The target was the quinol monooxygenase YgiN from Hyphomicrobiales, represented by a sequence that may cover only one domain of the protein. The binder was a helical minibinder of 94 residues.

Target sequence: MSDQITPITFALIVRIPAEGVADFRAYEDAVLALLPEFNGRLERRLRNSDGTMEVHIVSFASEAAFQSYRNDPRRTAQAWLLERSSAKLELLPMMDV

Starting binder sequence: EKLSDEEIEELILEMLRIYVGDKISEEEMKELAKEFVEFLKNDNAEKELEELYKEYINTKYEVVYGIMLFMYILLRKLDKGEITYEELAERFNQ

Backbone model:
């Protein structure tokens, strides 16, 4: 039987200067709300105790779905918040083990 | 290493072409790019752009003013030495 759906999974590691937390969270709220339109899922959202780090586990049904989400102009409209936050993001492909 | 007004105008125009070129005419995008360069001369530019962004939420102009805010913030960081010219260029390549 062929596997017609091979989800791709990412860990997103975010480090946020204290003064940028509000901007980052506004960015995050806006862009995470878009995930279902792209068959994306927020599997876990973790935050450290002072709110300056977050770890997200996010999956998409396909590479094409991920690229469509990444390139959607509604995410581009929010990029100023991310930039003003000065958050540092690292997006790491992951797989189940 | 400083960007001229002409270079800034071309950068913002290129971003508009990529993200709203299917919804806004080339002539209007050129006018918006010139408007952005004029905003950069204003001490209240960020506040004014943010108010325009909020005014046009849920319209095609939300993306326009989001892009203007993004570019404004990058240019301010470049001017303050918080990012390099190479780092600014990298933002356009994602």
């Amino acid at each position: 039987m062929s596997d017609q759906i091979t989800p791709i999974t990412f860990a997103l590691i975010v480090r946020i200067p204290a003064e940028g937390v509000a901007d980052f969270r506004a960015y995050e709220d806006a862009v995470l709300a878009l995930l279902p339109e792209f068959n994306g899922r927020l599997e876990r959202r973790l935050r450290n105790s002072d709110g300056t780090m977050e770890v997200h586990i996010v999956s998409f049904a396909s590479e094409a779905a991920f690229q469509s989400y990444r390139n959607d102009p509604r995410r581009t409209a929010q990029a100023w918040l991310l930039e003003r936050s000065s958050a540092k993001l690292e997006l790491l492909p992951m797989m189940d083990v | 290493e400083k960007l001229s007004d002409e270079e800034i105008e071309e950068l913002i125009l290129e971003m508009l072409r990529i993200y709203v070129g299917d919804k806004i005419s080339e002539e209007e995008m050129k006018e918006l790019a010139k408007e952005f360069v004029e905003f950069l001369k204003n001490d209240n530019a960020e506040k004014e752009l943010e108010e325009l962004y909020k005014e046009y939420i849920n319209t095609k102009y939300e993306v326009v003013y989001g892009i203007m805010l993004f570019m404004y913030i990058l240019l301010r960081k470049l001017d303050k030495g918080e990012i390099t010219y190479e780092e600014l260029a990298e933002r356009f390549n994602q």

All structures and binding outcomes described here were computed, not measured.

The site on the target was a mostly helical stretch comprising Pro73, Thr76, Ala77, Gln78, Ala79, Trp80, Glu83 and Arg84, together with Ser86 in a loop. The starting binder faced it mainly with helices 3 and 4, joined by Tyr19 from helix 1 and Arg91 from helix 5. Each candidate was made by changing the running best, which was initially the starting design.

## Candidate 1: Glu50Ala

According to the model, Glu50Ala probably impaired recognition of the target. In helix 3 of the binder, Glu50 had rested against the target's Trp80 and formed a salt bridge with its Arg84. Alanine, short and uncharged, kept no steady contact with the target, which plausibly accounted for the decline. The change was discarded.

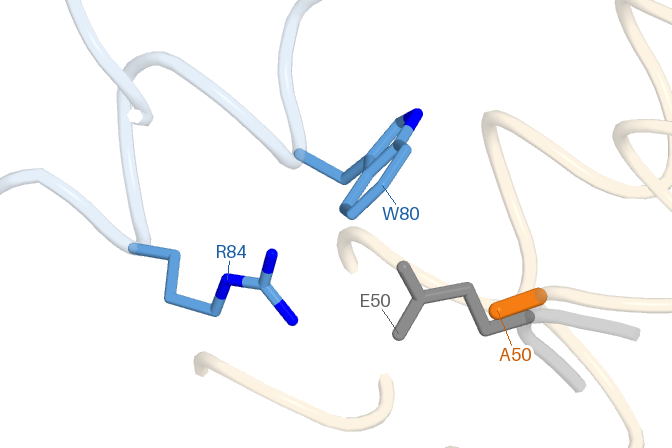
Glu50Ala beside target Trp80 and Arg84, with the old side chain in gray, the new one in orange and target residues in blue. The close-ups each come from a single predicted structure, whose polar contacts are dashed; the text counts only contacts that most of the models share.

## Candidate 2: Phe70Leu

For the Phe70Leu variant, the computed verdict was that the change was inconsequential. Phe70, in binder helix 4, had lain against Ala79, Trp80 and Glu83 of the target, and leucine reached the same residues. An aliphatic side chain thus seemed able to cover this patch as well as an aromatic ring. With no gain, the running best retained Phe70.

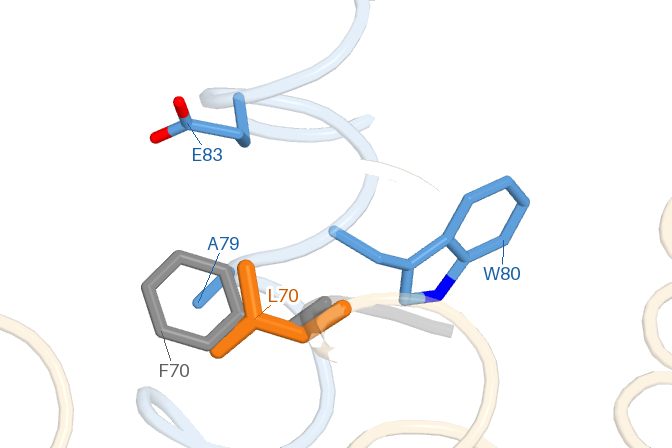
Phe70Leu with Ala79, Trp80 and Glu83 of the target.

## Candidate 3: Lys77Met

In the modelled complex, the Lys77Met variant bound far less favorably than the running best. Lys77, in binder helix 4, had held the target's Glu83 through both a salt bridge and a hydrogen bond to its backbone. Methionine only grazed Glu83, and the binder shifted on the target. Since methionine offers a similarly long chain without the charged amine, that amine appeared to help fix the binder in place. Lys77 was retained.

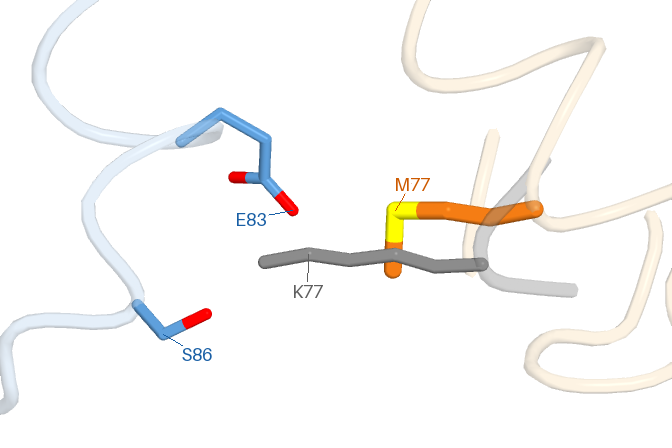
Lys77Met near target Glu83 and Ser86.

## Candidate 4: Glu46Asp/Leu69Lys

With Glu46Asp/Leu69Lys in the binder, the complex was expected to be about as stable as before. The shorter aspartate in helix 3 gave up the salt bridge to target Arg84, while lysine in helix 4 leaned on target Trp80 as leucine had, presumably through its methylene groups. The binder's Glu50 also lost its hold on both of those target residues. The contacts did not explain why these losses were tolerated when Glu50Ala was not. Neither change was kept.

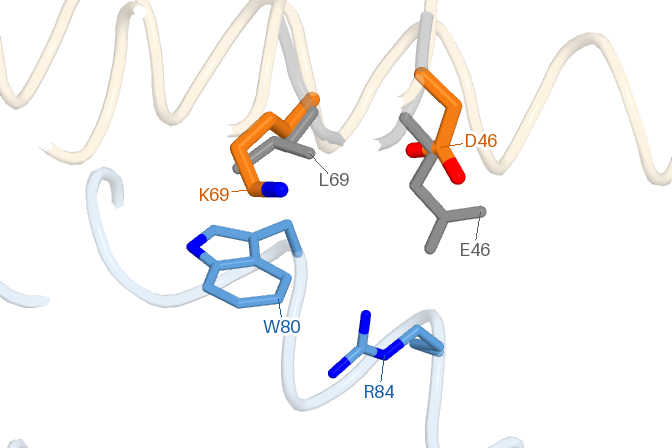
Glu46Asp/Leu69Lys with target Trp80 and Arg84.

## Candidate 5: Leu74Ala/Lys77Glu

On assessment, the Leu74Ala/Lys77Glu binder was predicted to underperform the running best. Both helix 4 residues had engaged the target's Glu83. Alanine no longer made steady contact, and glutamate, although still touching Glu83, replaced a salt bridge and a backbone hydrogen bond with adjacent negative charges. Lost packing and repulsion could each have contributed, and the pair was set aside.

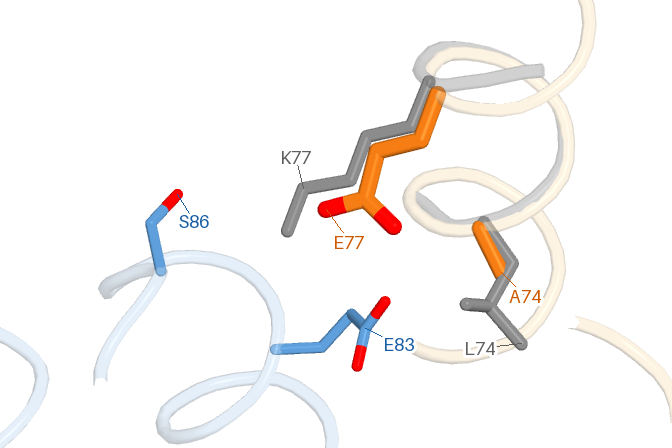
Leu74Ala/Lys77Glu alongside target Glu83 and Ser86.

## Candidate 6: Leu69Asn/Phe70Val

Modelled in complex with the target, the Leu69Asn/Phe70Val variant was seemingly a much weaker binder. In helix 4, Asn69 still met target Trp80, and Val70 touched target Ala79 and Trp80 but no longer reached Glu83. Elsewhere, binder Tyr53 gained contact with target Ala77, while binder Glu62 lost its hydrogen bond to target Gln78. A polar amide beside a shortened side chain may have given Trp80 poorer nonpolar cover, although the changes could not be judged separately. Both were dropped.

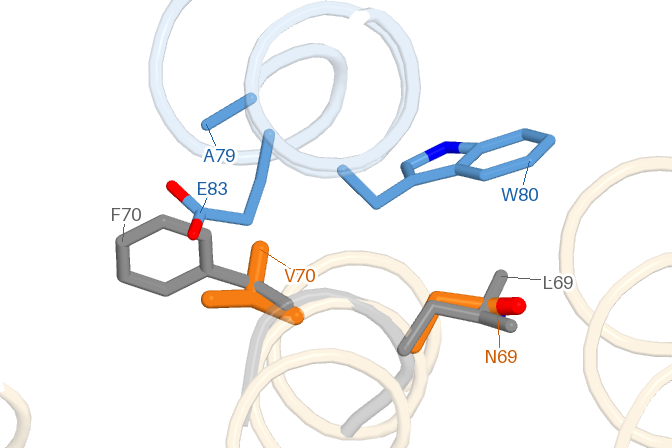
Leu69Asn/Phe70Val with target Ala79, Trp80 and Glu83.

## Candidate 7: Gly66Trp

The model indicated that Gly66Trp probably weakened recognition of the target. Gly66, in binder helix 4, had scarcely touched the target's Ala77 and Trp80, whereas tryptophan pressed against both and hydrogen-bonded to the Ala77 backbone. However, binder Tyr19 lost contact with target Thr76, and binder Tyr53 lost target Gln78 and Trp80. The bulky indole apparently displaced interactions worth more than those it added, and glycine stayed.

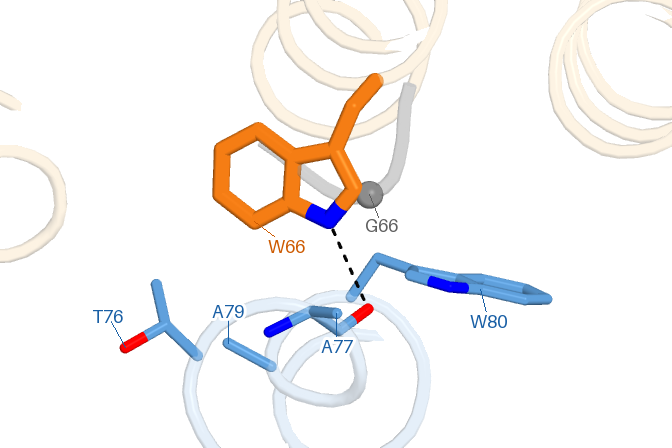
Gly66Trp among target Thr76, Ala77, Ala79 and Trp80.

## Candidate 8: Glu50Lys/Lys77Arg

The computed verdict on Glu50Lys/Lys77Arg was strongly detrimental. The binder's Lys50 preserved contact with target Trp80 but put a positive charge near target Arg84, where there had been a salt bridge. Its Arg77 still paired with target Glu83 but lacked the backbone hydrogen bond, and the bond from binder Glu62 to target Gln78 also disappeared. Repulsion was a plausible contributor, though it was not isolated, and the running best was unchanged.

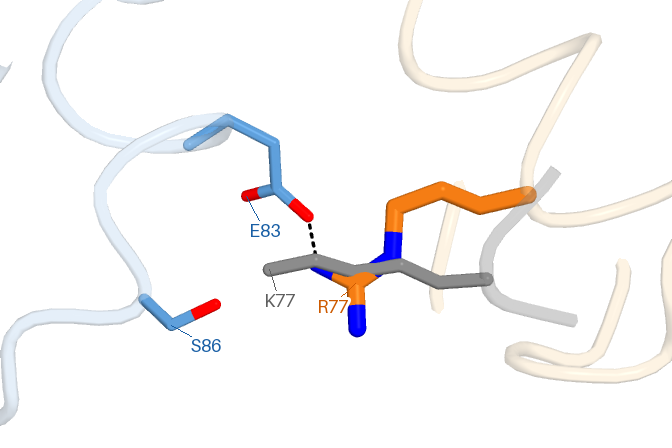
The Lys77Arg change with target Glu83 and Ser86.

## Candidate 9: Lys77Leu

The Lys77Leu variant was computed to bind far less favorably than the running best. It could not be placed reliably on the target, so its new contacts were unknown. Leucine can supply neither the salt bridge nor the hydrogen bond that lysine had made to target Glu83, and the result agreed with that for methionine in suggesting that nonpolar bulk was no substitute. The change was rejected.

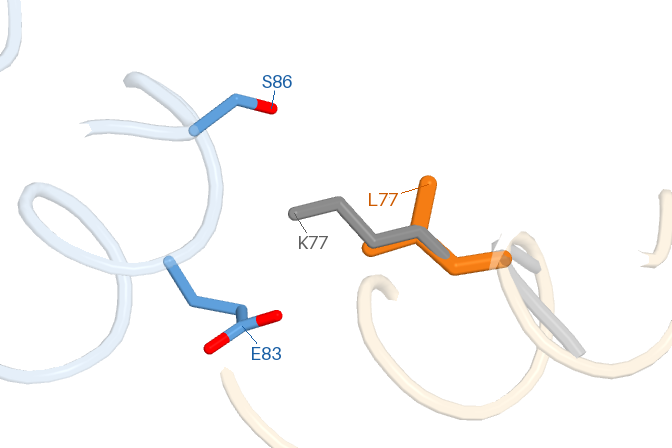
Lys77Leu, superimposed on the earlier design's pose, with target Glu83 and Ser86.

## Candidate 10: Leu74Asn

Once the binder acquired Leu74Asn, the complex was predicted to be less stable. Asparagine at this helix 4 position lay against target Glu83 just as leucine had, so the contacts alone did not explain the result. Leucine may have suited the aliphatic part of the glutamate better, or given better support to the binder's helix, and it was retained.

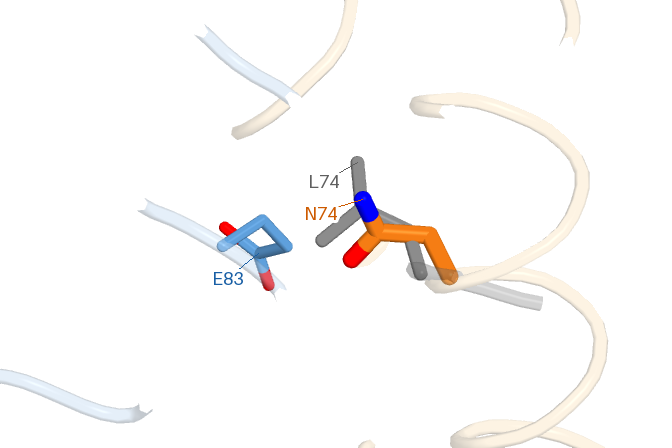
Leu74Asn next to target Glu83.

## Candidate 11: Ile73Arg

When Ile73Arg was assessed, the modelled binder fell far short of the running best. Ile73, in binder helix 4, had nestled against Trp80, Glu83 and Arg84 of the target. No trustworthy arrangement emerged for the variant, but a long, positive side chain might have been hard to accommodate in that space, especially close to Arg84. The change was not carried forward.

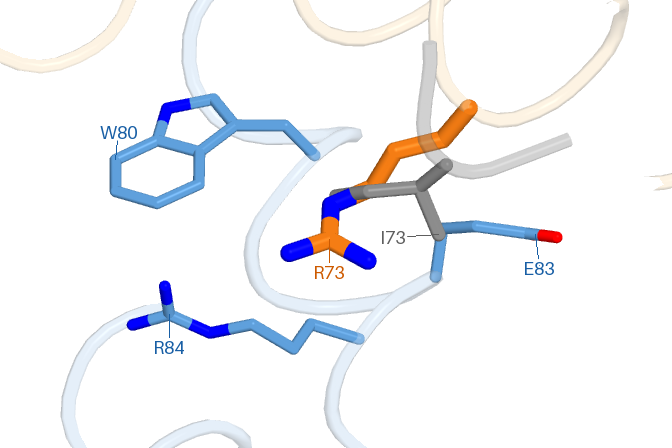
Ile73Arg with target Trp80, Glu83 and Arg84.

## Candidate 12: Ile73Pro

The Ile73Pro variant, modelled with the target, appeared to be a far weaker binder. Proline preserved none of isoleucine's steady contacts, and the losses spread: binder Glu46 parted from target Arg84, and binder Lys77 lost its salt bridge and hydrogen bond to target Glu83. Proline lacks the backbone amide hydrogen on which a helix relies, so it may have distorted helix 4 as well as removing packing. Isoleucine remained.

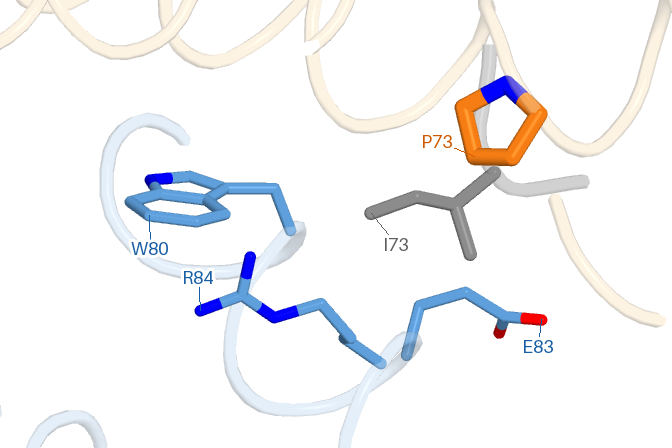
Ile73Pro in the binder, beside target Trp80, Glu83 and Arg84.

## Candidate 13: Tyr53Phe/Phe70Leu

According to the model, Tyr53Phe/Phe70Leu probably enhanced recognition of the target. Removing the hydroxyl from Tyr53, in binder helix 3, ended a hydrogen bond to target Gln78, but the ring stayed on target Trp80 and now also met Ala77. The binder's Leu70 maintained contact with target Ala79, Trp80 and Glu83. Because Phe70Leu alone had been neutral, the gain likely arose from Tyr53Phe or from the combination, perhaps through a better seating of the ring. This candidate became the running best, with both changes carried forward.

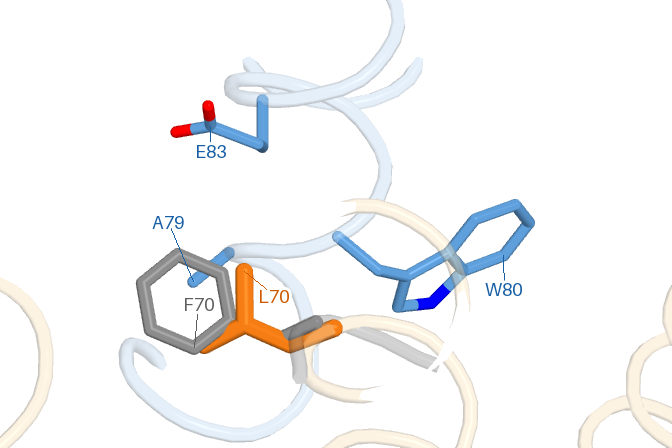
The Phe70Leu change beside target Ala79, Trp80 and Glu83.

## Candidate 14: Glu50Leu/Arg91Tyr

The prediction for Glu50Leu/Arg91Tyr was that the pair was highly detrimental. Binder Glu50 had touched target Trp80 and paired with Arg84, while binder Arg91, in helix 5, had lain against target Glu83 in a salt bridge. The variant's position on the target was too uncertain to yield contacts. Removing a charged partner from each of these target charges was a likely cause, and neither change was adopted.

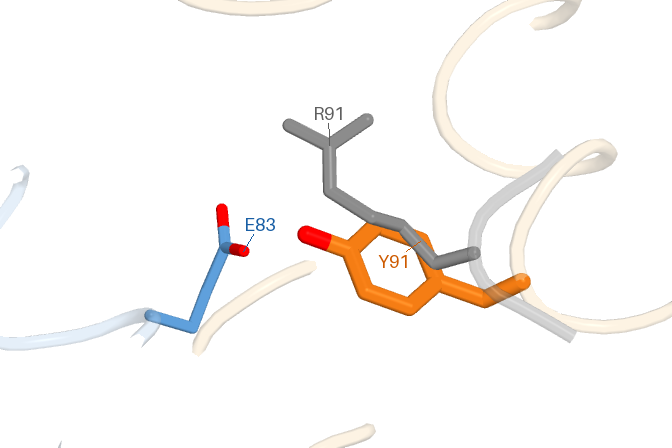
The Arg91Tyr change, overlaid on the earlier design's pose, with target Glu83.

## Candidate 15: Glu62Ser

In the modelled complex, the Glu62Ser variant bound about as favorably as the running best. Glu62, in binder helix 4, had rested on target Ala77 and hydrogen-bonded to target Gln78, whereas serine merely brushed Ala77. The bond therefore seemed to add little, as often happens when water can satisfy the same groups. The running best kept Glu62.

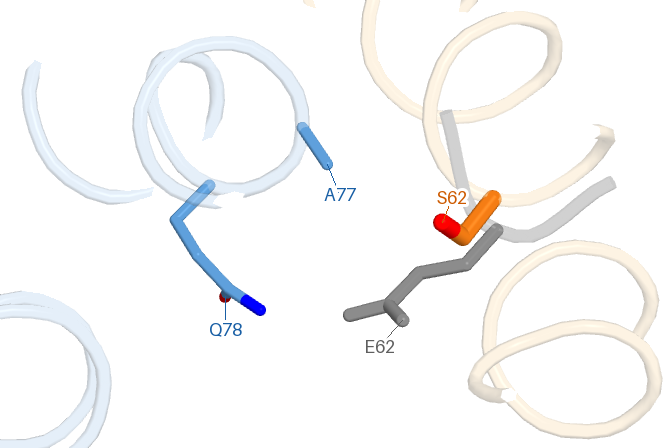
Glu62Ser with target Ala77 and Gln78.

## Candidate 16: Phe53Gln

With Phe53Gln added to the binder, the complex was expected to be more stable. The helix 3 phenylalanine had packed against target Ala77 and Trp80, and glutamine instead formed hydrogen bonds to the Ala77 backbone and to Trp80. Its amide can both donate to a carbonyl and accept from an indole NH, which may have suited this spot particularly well. Since the original tyrosine had also made a hydrogen bond, to target Gln78, partners and geometry seemed to matter more than polarity alone. This candidate became the running best.

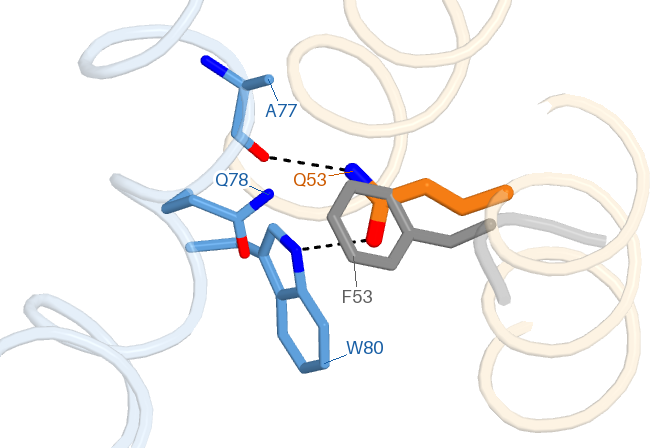
Phe53Gln with target Ala77, Gln78 and Trp80.

## Candidate 17: Lys77Arg/Arg91His

Assessed in the model, the Lys77Arg/Arg91His binder underperformed the running best. Arginine reproduced lysine's contacts with target Glu83, as well as a hydrogen bond to target Ser86 that lysine made by this stage. Histidine in helix 5, shorter than arginine and usually neutral, lost the salt bridge and hardly reached Glu83. The contacts pointed toward position 91, but no variant isolated that change. Neither was kept.

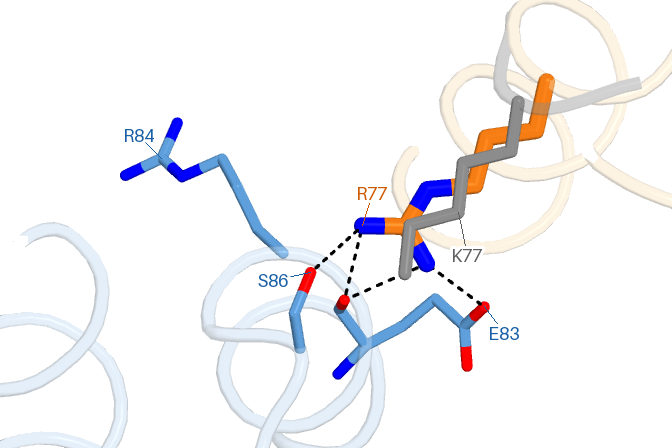
The Lys77Arg change with target Glu83, Arg84 and Ser86.

## Candidate 18: Val63Thr/Lys77Arg

Modelled with the target, the Val63Thr/Lys77Arg variant was seemingly a weaker binder. Val63, in binder helix 4, had sat against target Pro73, but the more polar threonine only skimmed target Pro73 and Ala77. Binder Arg77 held the salt bridge and backbone hydrogen bond to target Glu83, yet lost the packing against it and the bond to Ser86. Loosening at either end of the site could have been responsible, and both changes were discarded.

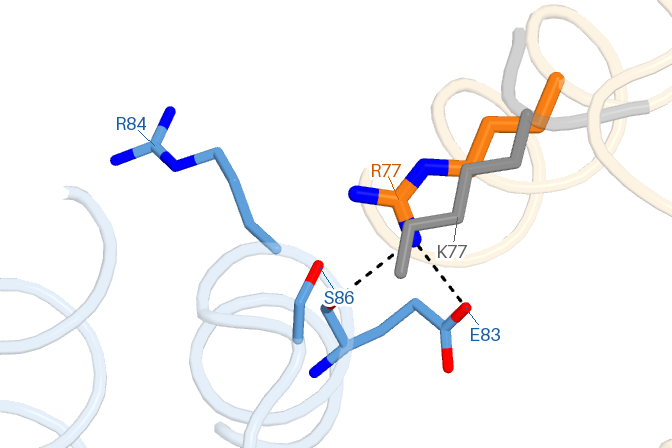
The Lys77Arg change near Glu83, Arg84 and Ser86 of the target.

## The resulting design and the target's preferences

The best design overall was candidate 16, which differed from the start by Tyr53Gln/Phe70Leu. It was predicted to bind better than the starting design, and its interface was modelled with confidence.

Final binder sequence: EKLSDEEIEELILEMLRIYVGDKISEEEMKELAKEFVEFLKNDNAEKELEELQKEYINTKYEVVYGIMLLMYILLRKLDKGEITYEELAERFNQ

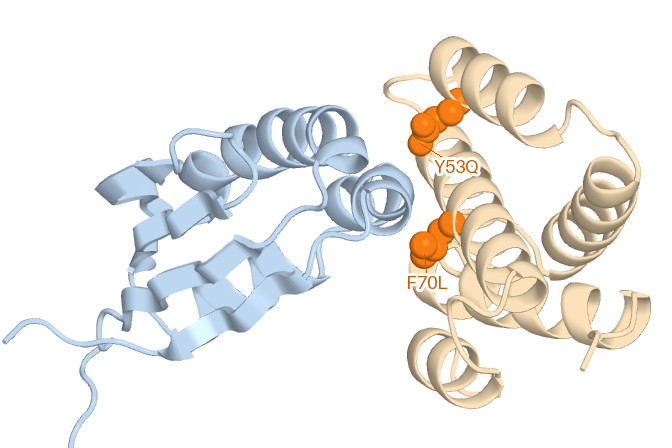
The whole final complex, with the target in pale blue, the binder in pale orange and the Tyr53Gln/Phe70Leu side chains as orange spheres.

The predictions favored a binder that laid a nonpolar helical face across the target's Trp80 and Glu83. On that face, they favored isoleucine at binder position 73, leucine at 74, and either leucine or phenylalanine at 70. Binder Val63 and Leu69 extended the packing, although both were tested only in paired changes. At position 53 the preferred side chain was glutamine, hydrogen-bonded to target Trp80 and the Ala77 backbone.

Around this core, the predictions favored complementary charges, above all binder Lys77 against target Glu83, and also binder Glu50 beside target Trp80 and Arg84. Support for binder Arg91 came only from paired changes, while Glu46 and Glu62 appeared more tolerant of replacement. The changes to avoid were nonpolar residues at binder position 77, arginine or proline at 73, asparagine at 74, alanine at 50 and tryptophan at 66. Candidates that set a like charge against the target's Glu83 or Arg84 were also disfavored.